Designing a minibinder against Resistin like beta

The target is Resistin like beta: MKSSRTLTSYKMKHTSCLLIFISLLQLMTPGSSQCSLDSVVNKRIQEALKEYKPSIPTKTFSCVSITSSGRLSSCPAGMVVTGCACGNACGSWDVRGTTTCHCQCSKIGWTTARCCHLA

The starting binder: SLERALRERLKLIERATKSPEMARFLQRILLRASKAIMRGDAKGVGRLERRVRRAIRRTKDPRDRRAARVMFMALRVVRVLLENQ

The two are predicted to dock like this:
């Protein structure tokens, strides 16, 4: 128990990041939605912090959706795009740089960027 | 265990993709990203993130694109976490 906790403590931040990474890959399962990203990330951050509890209020992975007319939507400064949604049931999109969703189908009325930051 | 969880994700990638080439690519990304994450190497994760983005641009199959997009998003989230502690 002590050696297991010591190893976990030494690698806690990186091990927690790896667990979050692995948990996010479960979203490859068909039927998964973008909405579950925030809760998965925050749950794993919460679990990691239970083992350390050093002092300060915990940060959360905070996300908002930014919708714009047309085929582009951009995140505010300081945020990164984690996913895109497109009108007209378009499943074809690309991320330009760190901040901008580009929906690639014709006849796009709107684009939504899912914008996140650690707060 | 962590090793078991990684093996389960390697199998999930095969189920989530249509082309064997995409499956092998995403599995390599998973293993390389796992090593980079354990080293705290945010720049290494960022390089993998860009490789996946380029693969998405070249991929037409909807299943392959969806699987690659999940990998891209996961890499981006963890890169941000590594950059901010």
């Amino acid at each position: 128990m002590k050696s297991s906790r010591t190893l976990t403590s030494y690698k806690m931040k990186h091990t927690s990041c790896l667990l979050i990474f692995i948990s996010l890959l479960q979203l490859m399962t068909p039927g998964s939605s973008q909405c579950s990203l925030d809760s998965v990330v925050n749950k794993r951050i919460q679990e990691a912090l239970k083992e350390y509890k050093p002092s300060i209020p915990t940060k959360t992975f905070s996300c908002v959706s930014i919708t714009s007319s047309g085929r582009l939507s951009s995140c505010p400064a300081g945020m990164v795009v984690t996913g895109c949604a497109c009108g007209n049931a378009c499943g074809s999109w690309d991320v330009r740089g760190t901040t901008t969703c580009h929906c690639q189908c014709s006849k796009i009325g709107w684009t939504t960027a899912r914008c996140c930051h650690l707060a | 265990s962590l090793e078991r969880a990684l093996r389960e994700r390697l199998k999930l990638i095969e189920r989530a993709t249509k082309s064997p080439e995409m499956a092998r690519f995403l599995q390599r990304i998973l293993l390389r990203a796992s090593k980079a994450i354990m080293r705290g190497d945010a720049k290494g994760v960022g390089r993998l993130e860009r490789r996946v983005r380029r693969a998405i641009r070249r991929t037409k199959d909807p299943r392959d694109r969806r699987a690659a997009r999940v990998m891209f998003m996961a890499l981006r989230v963890v890169r941000v976490l590594l950059e901010n502690q």

All structures and outcomes here are computer predictions, and none has been checked at the bench.

1. Q: What does S34→W do in the binder's second helix?

A: The modelled interaction stays about the same. Serine only grazes target L18 and F21, while the much larger tryptophan rests against L18 and I22. Nearby contacts shuffle, with binder A5 replacing L6 against target I22, so the gains may be offset by losses. The starting design remains the baseline.

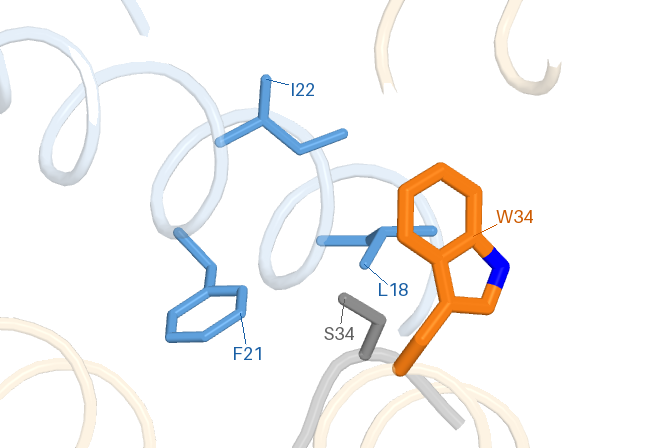
Binder S34→W beside target L18, F21 and I22, with the old side chain in gray, the new one in orange and target residues in blue. These views use one predicted model apiece and draw its polar contacts as dashes; the description keeps to bonds found in a majority of the models.

2. Q: How does A67→L in the binder's fourth helix fare?

A: Predicted strength hardly moves. Leucine reaches target M28, which alanine only brushed, but binder A16 loses its own contact with that methionine. One hydrophobic contact seems to stand in for another, and the swap is set aside.

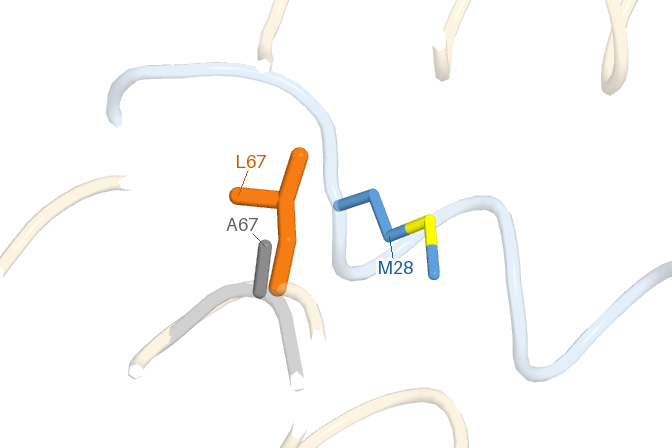
Binder A67→L next to target M28.

3. Q: What happens with M38→E in the binder's second helix?

A: There is no real change in the modelled interaction, so M38 stays. Glutamate keeps the contact with target L18 and the hydrogen bond to target H14, though it no longer lies against that histidine. The bond uses the binder's backbone, which may explain why it survives a very different side chain.

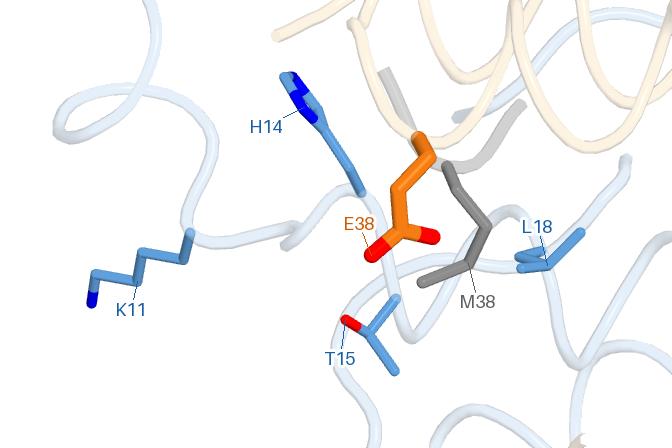
Binder M38→E with target K11, H14, T15 and L18.

4. Q: What comes of R69→P in the binder's fourth helix?

A: The computed interaction holds about level. Arginine hydrogen-bonds to the backbone of target G91 and W93 and leans on W93, whereas proline makes no lasting contact with the target. Proline also tends to strain helices, and the contacts do not explain why it costs so little. The baseline is unchanged.

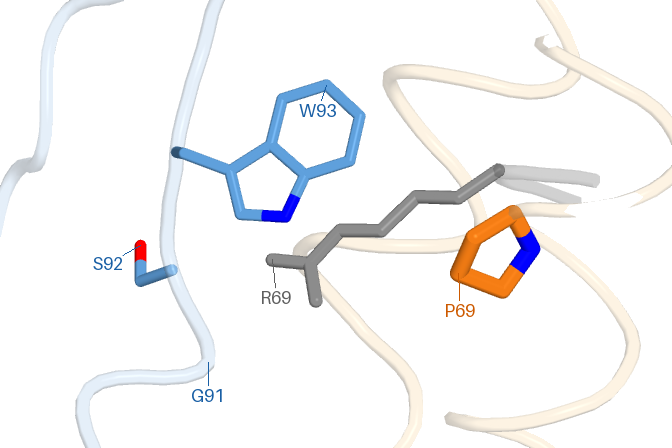
Binder R69→P near target G91, S92 and W93.

5. Q: Does R53→E in the binder's third helix make a difference?

A: Very little, according to the prediction, and it is not kept. Arginine only skims target V95 and G97, and glutamate only skims V95. With either side chain so loosely engaged, reversing the charge probably has little to act on.

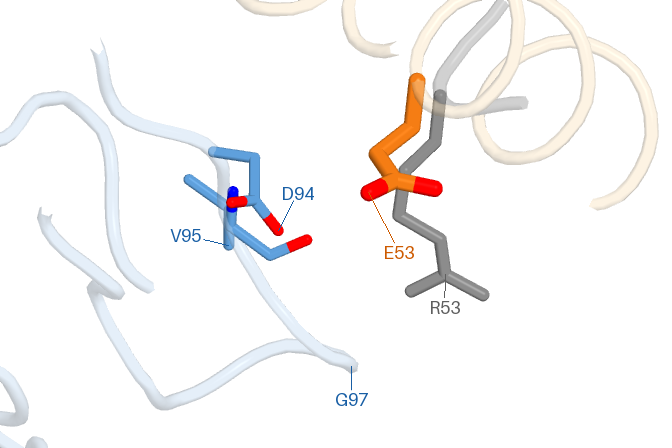
Binder R53→E facing target D94, V95 and G97.

6. Q: What about L75→S in the binder's fourth helix?

A: Modelled binding is about as strong as before. Leucine sits against the ring of target F21, which the small, polar serine scarcely reaches. New contacts elsewhere, including binder V70 with target L25, may make up the difference. The baseline keeps L75.

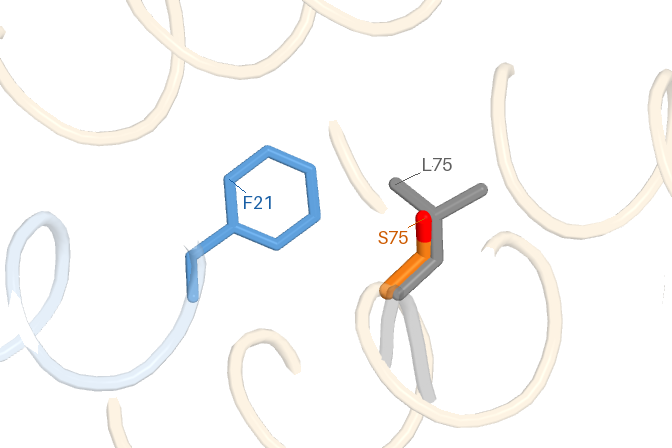
Binder L75→S beside target F21.

7. Q: How does A16→I play out in the binder's first helix?

A: It leaves the predicted interaction essentially unchanged and is not carried forward. Alanine and isoleucine both meet target M28, and with isoleucine present, binder L12 and R66 lose contacts with that residue. The space around M28 may already be well occupied.

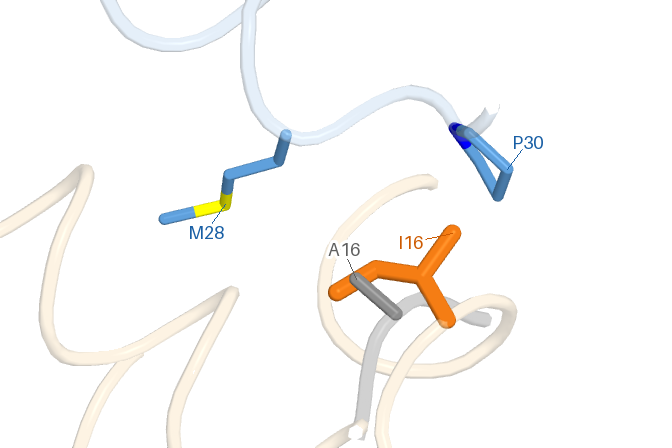
Binder A16→I with target M28 and P30.

8. Q: Back in the binder's second helix, what does S34→F do?

A: The modelled interaction is neither clearly stronger nor weaker. Phenylalanine settles onto target L18, which serine only grazed, but binder L6 lets go of target I22 and binder M38 stops resting on target H14. Tryptophan brought those losses too, suggesting that a large ring here mostly redistributes contacts. S34 remains.

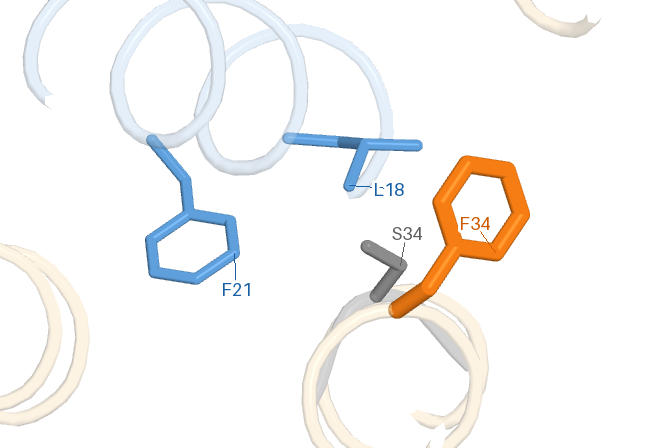
Binder S34→F alongside target L18 and F21.

9. Q: What follows from R9→L in the binder's first helix?

A: Computed strength comes out much the same. Arginine lies against target I22 and Q26, hydrogen-bonding to Q26 and to the I22 backbone. Leucine cannot form those bonds and instead nestles against target I22 and L25. Polar and hydrophobic contacts appear to trade about evenly, and R9 stays.

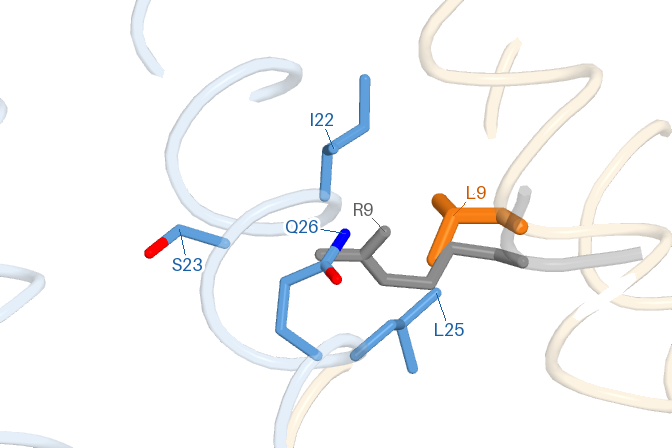
Binder R9→L among target I22, S23, L25 and Q26.

10. Q: Where does I37→T in the binder's second helix leave things?

A: Roughly level with the baseline in predicted strength, so I37 is retained. Isoleucine spans target C17, L18 and F21, while the smaller threonine keeps C17 and L18. Other binder residues still cover F21, which may soften the loss.

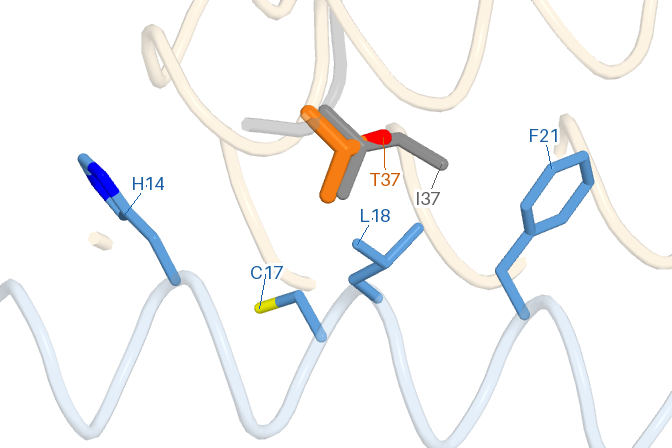
Binder I37→T with target H14, C17, L18 and F21.

11. Q: What is the effect of R69→Q in the binder's fourth helix?

A: The modelled interaction gets stronger, and this design becomes the baseline. Glutamine still rests on target W93 and bonds to the G91 backbone, although arginine's bond to the W93 backbone is gone. Binder R65 also gains a contact with target S92. A neutral amide may suit this spot, but removing the charge cannot be the whole story, since proline brought no gain.

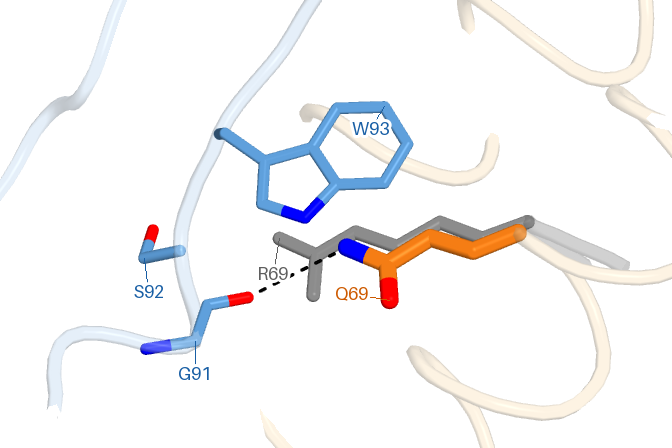
Binder R69→Q beside target G91, S92 and W93.

12. Q: At the same binder position, how does Q69→K compare?

A: Predicted binding weakens, so Q69 stays. Like glutamine, lysine bonds to the backbone of target G91 and touches W93, so its direct contacts do not explain the drop. Binder R65 does lose target S92, perhaps because a positive charge returns one helical turn away.

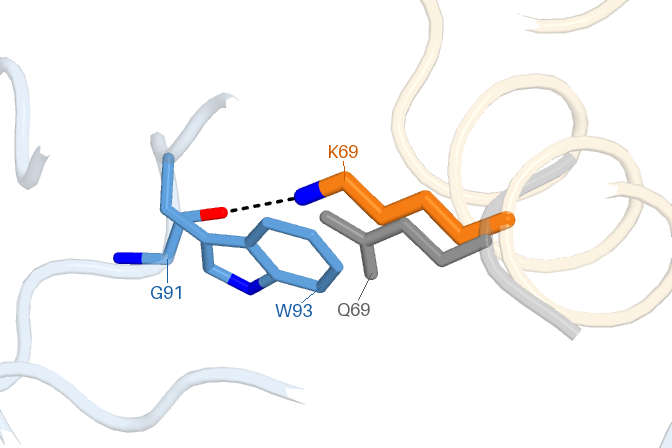
Binder Q69→K near target G91 and W93.

13. Q: What does R53→Q do in the binder's third helix?

A: It strengthens the modelled interaction and joins Q69 in the baseline. Going into this round, arginine rests on target V95. Glutamine keeps that contact and adds hydrogen bonds to the backbone of V95 and G97. Its amide can both donate and accept such bonds, which may be what this stretch of backbone favors. Glutamate, tried on the earlier baseline without gain, is similar in size but normally only accepts them.

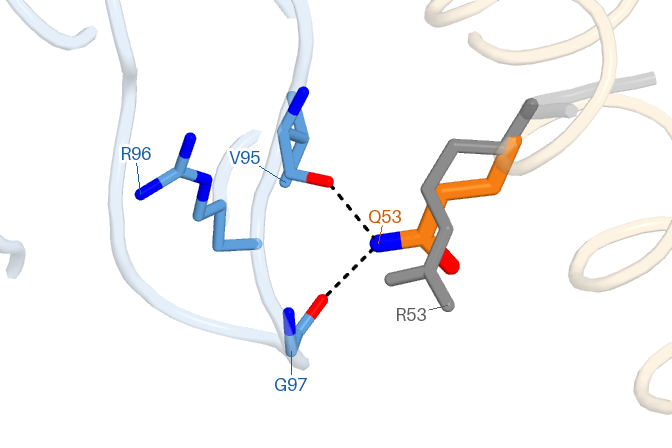
Binder R53→Q facing target V95, R96 and G97.

14. Q: How does the design respond to F72→L in its fourth helix?

A: The modelled interaction becomes far weaker, and the swap is dropped. Phenylalanine presses against V95 on a target strand, while leucine finds no stable partner. Binder R76 also shifts, picking up target V95 and leaving target V80. The ring's reach and broad face probably fill a space that leucine cannot.

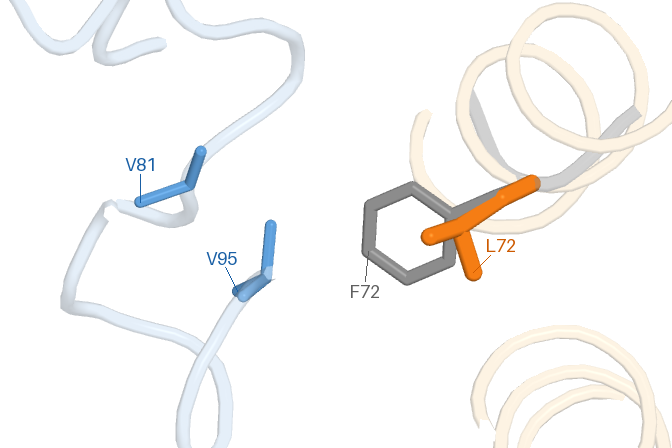
Binder F72→L with target V81 and V95.

15. Q: What does R76→K bring to the binder's fourth helix?

A: A weaker predicted interaction, so R76 is kept. Arginine lies against target V80 and T98 and hydrogen-bonds to the backbone of V81, G97 and T98. Lysine touches target V80 and V81 but makes none of those bonds. Since both are positive, the difference likely lies in arginine's flat guanidinium group, which can donate hydrogen bonds in several directions.

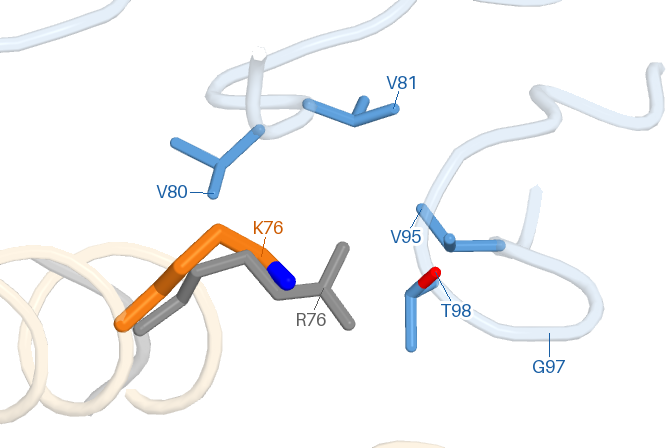
Binder R76→K among target V80, V81, V95, G97 and T98.

16. Q: What happens with Q69→N in the binder's fourth helix?

A: Computed binding gets much weaker, and the baseline stands. In the current design, glutamine bonds to the backbone of both target G91 and W93. Asparagine still touches W93 but loses those bonds, probably because its side chain is one carbon shorter. More distant contacts also go, including binder I56 with target D94 and binder Q85's hydrogen bond to target H14.

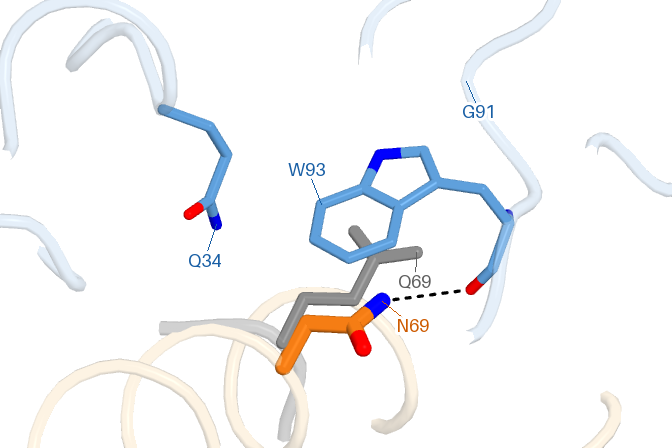
Binder Q69→N near target Q34, G91 and W93.

The best design carries R69→Q + R53→Q, and its modelled interaction is far stronger than that of the start: SLERALRERLKLIERATKSPEMARFLQRILLRASKAIMRGDAKGVGRLERRVQRAIRRTKDPRDRRAAQVMFMALRVVRVLLENQ

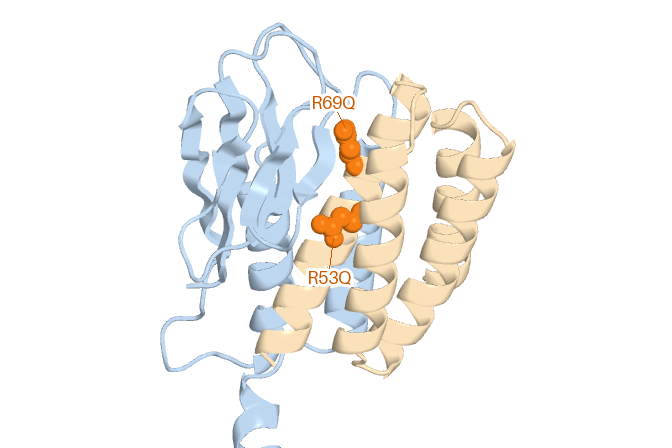
The whole final complex, with the target in pale blue, the binder in pale orange and the side chains from R69→Q + R53→Q as orange spheres.

So what does this target want from a binder? The predictions favor a broad hydrophobic face against the target helix running through C17, L18, F21, I22, L25 and M28. Binder I37, V70, M71, A74 and V78 help supply it, while M73 and V77 reach toward target L37. Single swaps facing that helix, whether larger, smaller or more polar, leave predicted strength about the same, so extra bulk there appears to buy little.

The predictions are choosier along target V80 to V81 and G91 to T98, where the binder meets backbone groups. They favor glutamine at binder positions 53 and 69 for backbone hydrogen bonds, phenylalanine at 72 to cover target V95, and arginine at 76 to link target V81 with G97 and T98. The swaps to avoid look mild on paper: leucine at 72, lysine at 76, and asparagine or lysine at 69. On this patch, the modelled interaction seems to depend on a side chain's exact reach and shape as well as its chemical class.